Target, DNA-directed RNA polymerase subunit Rpo5: MKFKLQDHMLVPKHEVLSKEEAEELLKILGIGKEQLPKIKADDPIAKEIGAKPGDIVKITRKSLTAGESVFYRLVV

Starting minibinder, 80 residues: GFFEDVMRNLRYMLRRYRGFMNEAQLTAARLVEQAGRRGNREASRVLGHQFFESMLDIEELSEEDRARVIAMLKKIEAEQ

Modelled complex:
């Protein structure tokens, strides 16, 4: 069975937020995008999903011990 | 309550592990503190989860403190 563990809940899902989603997120959080933790555009993860500088990436991690978690990072 | 638990654990982690945190983790900590000071429940939930999840990357975490972080994450996940 190939790559069964890669389909496992521990594999992070990465997605670029739309402009509207990013604006809504920042409004809800009460912050400017420059206050977010950063990920570089040349990071392998950013390249894989086609993220460009200025994008906000939503990273969803599933954990056997911590449940589901979401991270937001600004691409720079 | 929820806000107090988040802030108490944030301060605990900063007191004991600040020296092992990178810039992204320190940035996340300041955002959580800001959200708590402003009483922004949604920001505290989202940013708090992000911060505490990142603490699990610290090799120097004691077994007890790893359990503390996991317990805080479960509480945040249960918050509505």
């Amino acid at each position: 069975m190939k790559f069964k563990l890669q389909d496992h809940m521990l594999v992070p899902k990465h997605e670029v937020l739309s402009k509207e989603e990013a604006e809504e997120l920042l409004k809800i959080l009460g912050i400017g995008k420059e206050q977010l933790p950063k990920i570089k555009a040349d990071d392998p993860i950013a390249k894989e999903i086609g993220a460009k500088p200025g994008d906000i990436v939503k990273i969803t991690r599933k954990s056997l011990t911590a449940g589901e978690s979401v991270f937001y990072r600004l691409v720079v | 309550g929820f806000f107090e638990d988040v802030m108490r654990n944030l301060r605990y982690m900063l007191r004991r592990y600040r020296g092992f945190m990178n810039e992204a983790q320190l940035t996340a900590a300041r955002l959580v503190e800001q959200a708590g000071r402003r009483g922004n429940r949604e920001a505290s939930r989202v940013l708090g989860h992000q911060f505490f999840e990142s603490m699990l990357d610290i090799e120097e975490l004691s077994e007890e403190d790893r359990a503390r972080v996991i317990a805080m994450l479960k509480k945040i996940e249960a918050e509505q």

The site on Rpo5 comprised a largely hydrophobic patch from Ile28 to Pro37, strands bearing Arg61 and Ser69 to Arg73, and a loop from Ser63 to Ala66. The starting binder met it mainly through helix 3, with support from helices 2 and 4. All structures and effects on binding described here were predicted by computation, and none was measured. Each round mutated the template, the best design so far. Residues below belong to the binder unless assigned to the target.

## Round 1

With R38S/L47W, computed binding went up. Leu47 had touched only target Leu29, whereas tryptophan also reached target Ile31, Leu36 and Pro37. Ser38 gave up the hydrogen bond from Arg38 to the target's Gly30 backbone. Wider hydrophobic coverage may have outweighed that loss, although the mutations were not tested separately. This variant became the template.

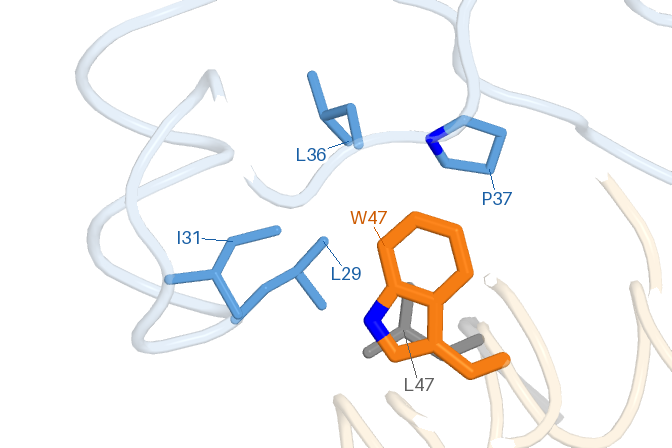
L47W, with the old side chain in gray, the new one in orange, and target Leu29, Ile31, Leu36 and Pro37 in blue. Throughout, dashed lines are the polar contacts of just the one model drawn; the text counts only contacts that most of the models share.

## Round 2

W47F/I70L left computed binding essentially unchanged. Phenylalanine kept the tryptophan's partners except target Pro37, while Leu73 and Glu77 lost interactions with target Thr65. A smaller ring appeared tolerable in this pairing, but the template was retained.

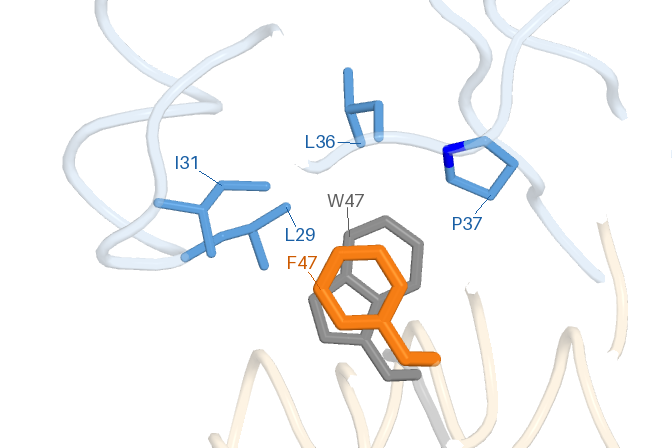
W47F beside target Leu29, Ile31, Leu36 and Pro37.

## Round 3

A28Y made the design more likely to bind, by the model. Alanine had made no stable contact, but tyrosine reached from helix 2 to target Pro37 and Phe71, whose rings suit an aromatic partner. Nearby contacts shifted, with Gln50 gaining a hydrogen bond to the target's Val70 backbone. The added ring packing probably explained the gain, and Tyr28 was carried forward.

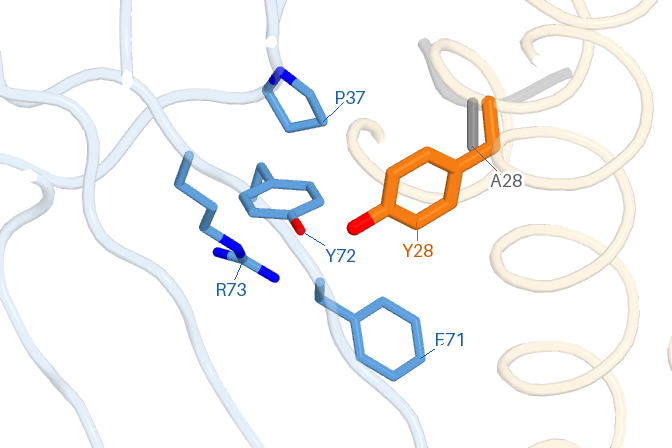
A28Y with target Pro37, Phe71, Tyr72 and Arg73.

## Round 4

Computed binding fell sharply with E77M. On helix 4, glutamate had hydrogen-bonded to target Thr65 and rested against both it and target Ala66. Methionine kept only the alanine contact. New hydrogen bonds from helix 3 to target Ser69 did not compensate, suggesting that the target loop needed a polar partner here.

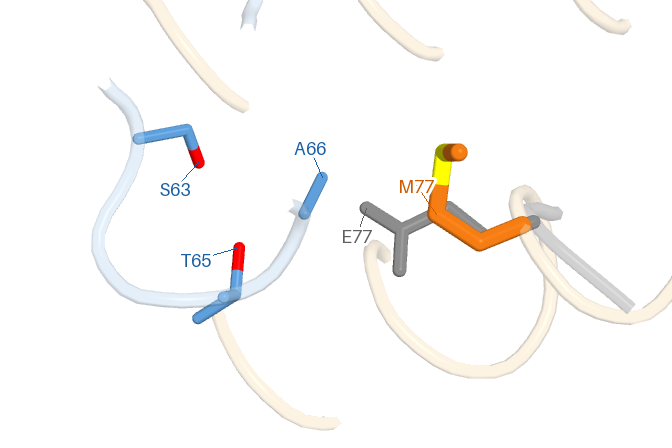
E77M near target Ser63, Thr65 and Ala66.

## Round 5

The V46I variant was expected to be a weaker binder. Both side chains lay against target Leu29 from helix 3, so the contacts did not explain the decline.

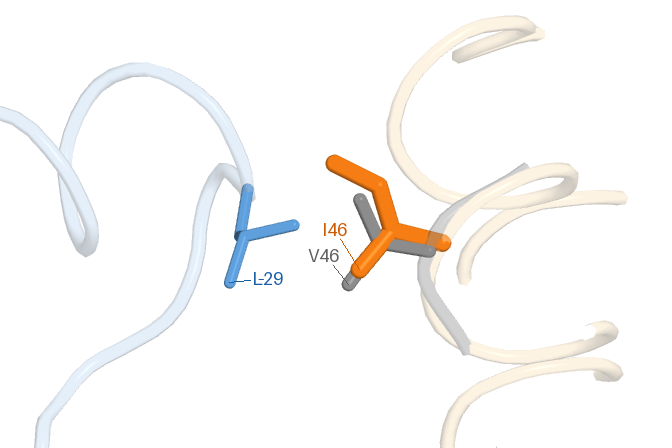
V46I next to target Leu29.

## Round 6

By the model, E53K/S54Q was far less likely to bind, and the complex could not be placed reliably. In helix 3, Glu53 had hydrogen-bonded to target Ser63 and, through its own backbone, to target Arg61, which Ser54 only grazed. A lysine near that arginine may have been repelled, though a contribution from Gln54 could not be excluded.

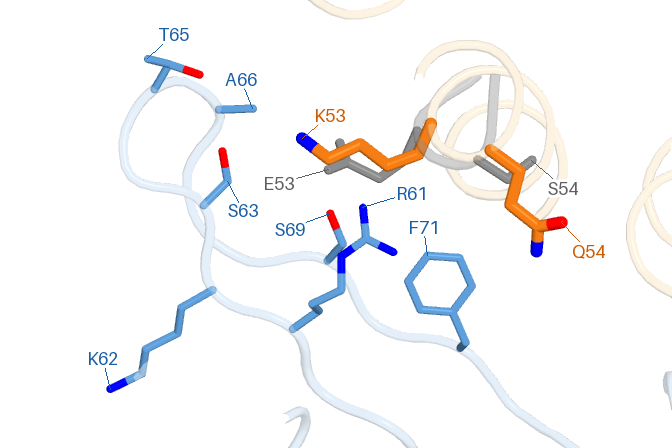
E53K/S54Q with target residues including Arg61, Ser63, Ser69 and Phe71.

## Round 7

D57E sent computed binding steeply down. The salt bridge from helix 3 to target Arg61 survived, but the Glu53 backbone lost its bond to that arginine, and Lys74 left target Thr65. The extra methylene may have preserved the charge pair at the expense of the surrounding geometry.

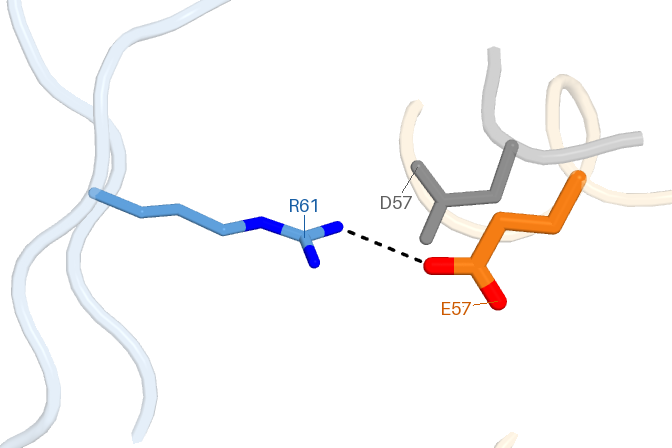
D57E and target Arg61.

## Round 8

A much weaker binder was expected from E42Y/Q50F, and no dependable binding mode emerged. Glu42 had contacted target Ile28, and Gln50 had bonded to the target's Val70 backbone. A phenylalanine side chain cannot make that bond, although either new ring might also have crowded helix 3.

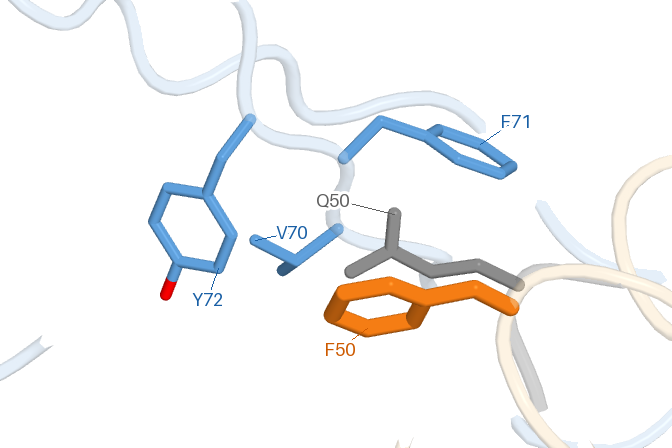
Q50F beside target Val70, Phe71 and Tyr72.

## Round 9

N40L/E77H made binding far less likely in the model, leaving the binder's position uncertain. The mutations replaced hydrogen-bonding residues at separate parts of the site: Asn40, in a loop, had engaged the target's Ile28 backbone, and Glu77 had engaged target Thr65. Either loss could have been responsible.

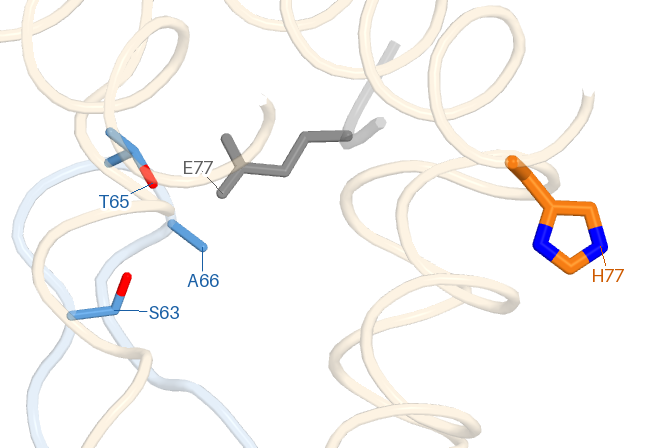
E77H, laid onto the earlier design's pose, with target Ser63, Thr65 and Ala66.

## Round 10

After L73P, computed binding dropped greatly. Proline still touched target Thr65, as leucine had, but the hydrogen bonds from Glu77 to target Thr65 and from the Glu53 backbone to target Arg61 disappeared. Lacking a backbone amide hydrogen, proline probably distorted helix 4.

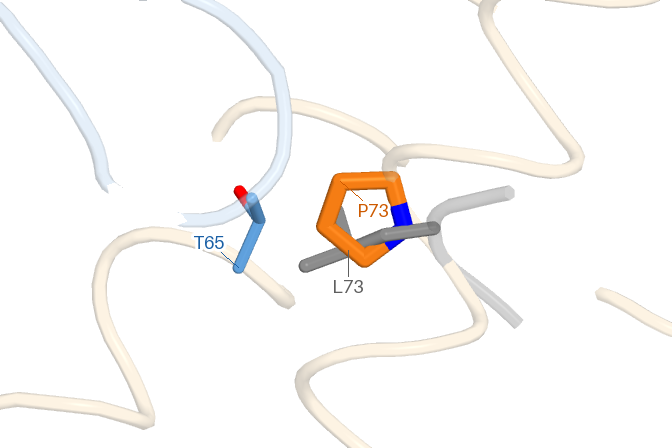
L73P next to target Thr65.

## Round 11

A43I/Q50M was expected to bind much more weakly. Ile43 kept alanine's contact with target Leu29, but Asn40 and Glu42 lost their hold on target Ile28, and Val46 on target Leu29. Met50 lay against target Phe71 and Tyr72 without glutamine's hydrogen bond. Both crowding at position 43 and the missing bond were plausible causes.

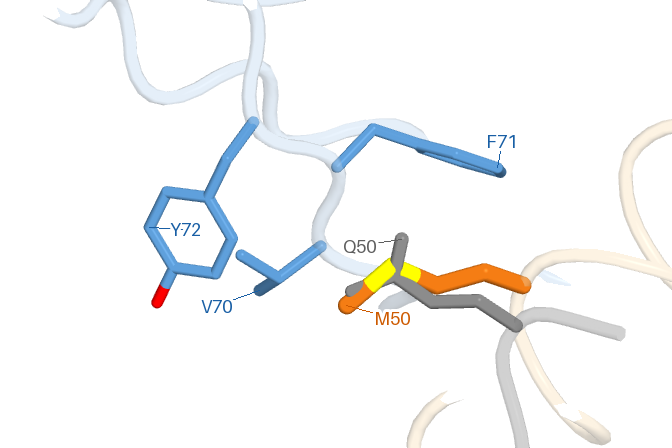
Q50M with target Val70, Phe71 and Tyr72.

## Round 12

The model rated V46I/I70E far less likely to bind and gave no reliable arrangement. Val46 had contacted target Leu29, and Ile70 target Leu64. Because V46I alone had cost less, the further decline probably came from placing a charge on helix 4 opposite the target's leucine.

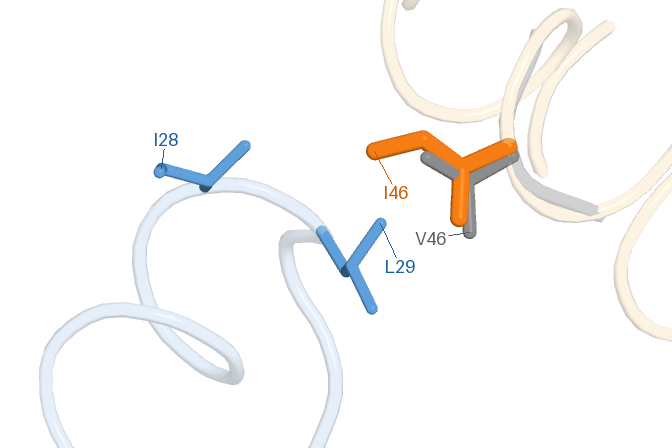
V46I near target Ile28 and Leu29.

## Round 13

With S38K/W47V, computed binding rose sharply. Lys38 hydrogen-bonded to the target's Gly30 backbone, where serine had made no lasting contact. Val47 kept target Leu29 but gave up target Ile31 and Leu36, and binder Leu31 regained its contact with target Ile31. The smaller side chain may have let helix 2 settle against the patch, but neither mutation could be credited alone. Both entered the template.

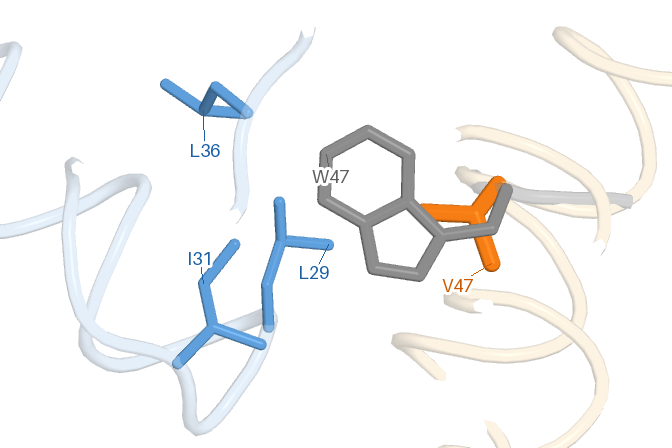
W47V with target Leu29, Ile31 and Leu36.

## Round 14

A24L yielded a design predicted to be a far weaker binder, with no well-defined placement on the target. Ala24 of helix 2 had sat against target Pro37, probably leaving too little room for leucine.

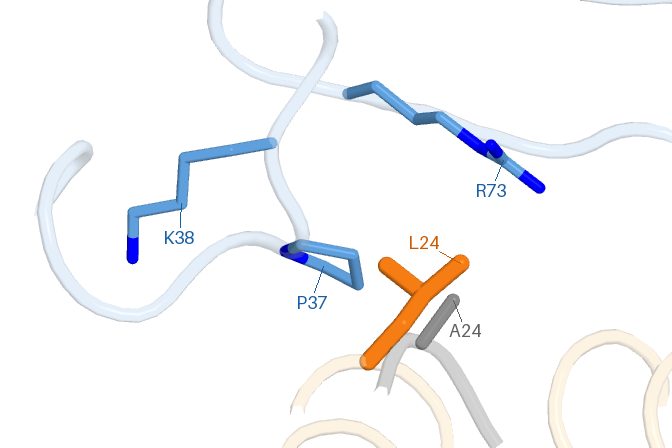
A24L near target Pro37, Lys38 and Arg73.

## Round 15

Binding became much less likely, by the model, with A43D/H49Q, and the geometry of the complex was unresolved. Ala43 had rested on target Leu29, whereas His49 only brushed the target loop and Ser69 beyond it. A carboxylate against the hydrophobic patch was the likelier cause, though it was not isolated.

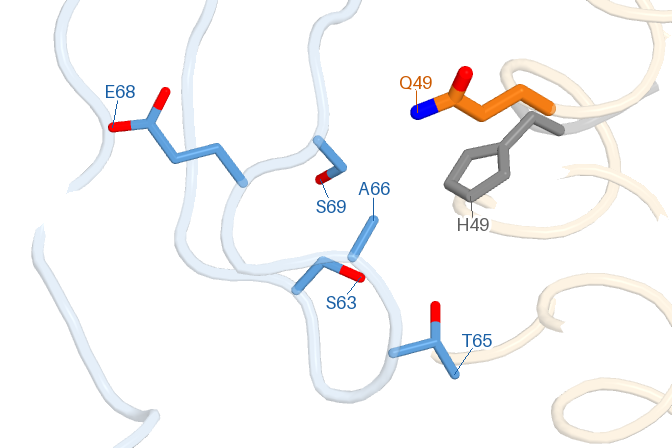
H49Q with target Ser63, Thr65, Ala66, Glu68 and Ser69.

## Round 16

Computed binding went down with Q50I/K74E. Isoleucine spread over target Val70, Phe71 and Tyr72 but lacked glutamine's bond to the strand backbone. Glu74 lost lysine's contact with target Thr65, and Glu77 no longer hydrogen-bonded to that threonine. Extra nonpolar packing apparently did not repay these combined losses.

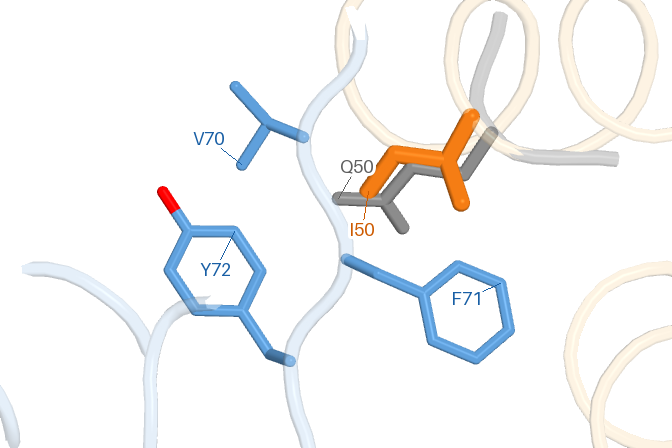
Q50I beside target Val70, Phe71 and Tyr72.

## Round 17

A24V/S54Q was expected to be a much weaker binder. Val24 kept target Pro37 and added target Arg73, while Gln54 leaned on target Phe71, which serine had only skimmed. These added contacts did not explain the drop, although crowding at position 24 would agree with the A24L result.

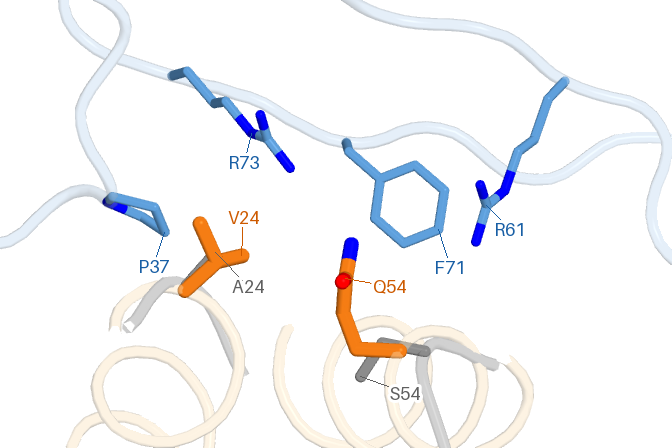
A24V/S54Q with target Pro37, Arg61, Phe71 and Arg73.

## Round 18

E53D lowered the modelled likelihood of binding. Aspartate gained a salt bridge to target Arg61 and a hydrogen bond to target Ser69, but lost glutamate's hydrogen bond and packing with target Ser63. Reach therefore seemed to matter even when the charge was conserved.

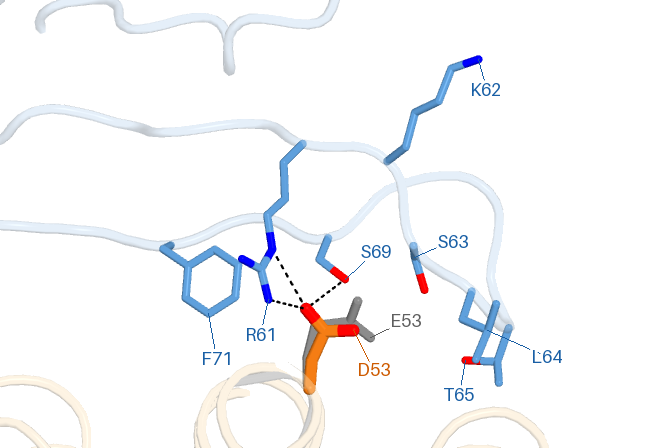
E53D with target residues including Arg61, Ser63, Ser69 and Phe71.

## Round 19

E53N/S54D brought a large fall in computed binding. Asn53 still bonded to target Ser63, but lost its packing there and on target Phe71, along with the backbone bond to target Arg61. Asp54 formed a salt bridge with that arginine and contacted target Phe71. Moving the acid along helix 3 apparently could not replace Glu53.

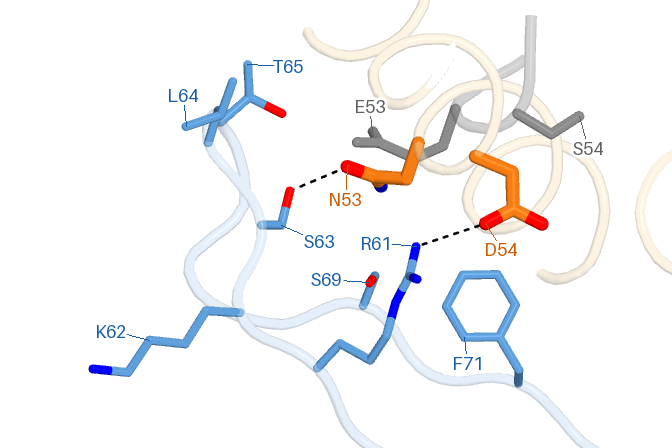
E53N/S54D among target residues including Arg61, Ser63, Ser69 and Phe71.

## Final design

The best design came from round 13 and differed from the start by A28Y/R38K/L47V. It was expected to be a much stronger binder than the starting design, and its interface was predicted with confidence.

Final sequence: GFFEDVMRNLRYMLRRYRGFMNEAQLTYARLVEQAGRKGNREASRVVGHQFFESMLDIEELSEEDRARVIAMLKKIEAEQ

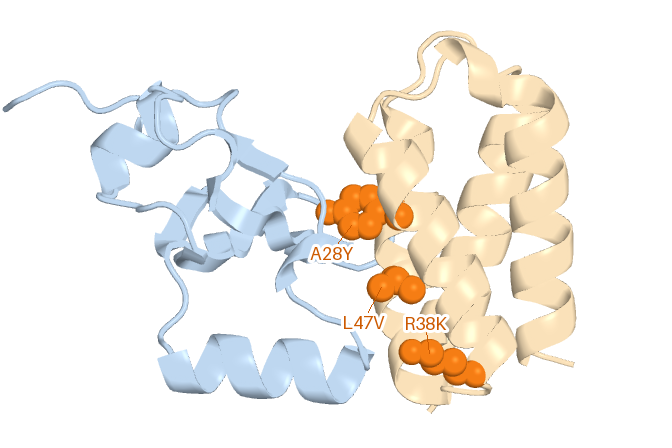
The whole final complex, with the target in pale blue, the binder in pale orange and side chains that differ from the start as orange spheres.

At the hydrophobic part of the site, the predictions favored an aromatic Tyr28 spanning target Pro37 and Phe71, the only gain traced to a single mutation. In the final complex it also hydrogen-bonded to the target's Tyr72 backbone. Small nonpolar residues suited the neighboring surface, with Ala24 on target Pro37 and Ala43, Val46 and Val47 around target Leu29. Position 47 accepted aromatic rings, but did best as valine paired with Lys38, which bonded to the target's Gly30 backbone.

Elsewhere, the model preferred polar side chains of a particular length: Asn40 and Gln50 for the target backbone, Glu53 for target Ser63, Asp57 for target Arg61 and Glu77 for target Thr65. It disfavored added bulk at positions 24 and 46, altered acid length at 53 or 57, methionine at 77 and proline at 73. Paired mutations also argued, less directly, against nonpolar replacements for Gln50 and against charges facing target Leu29 or Leu64.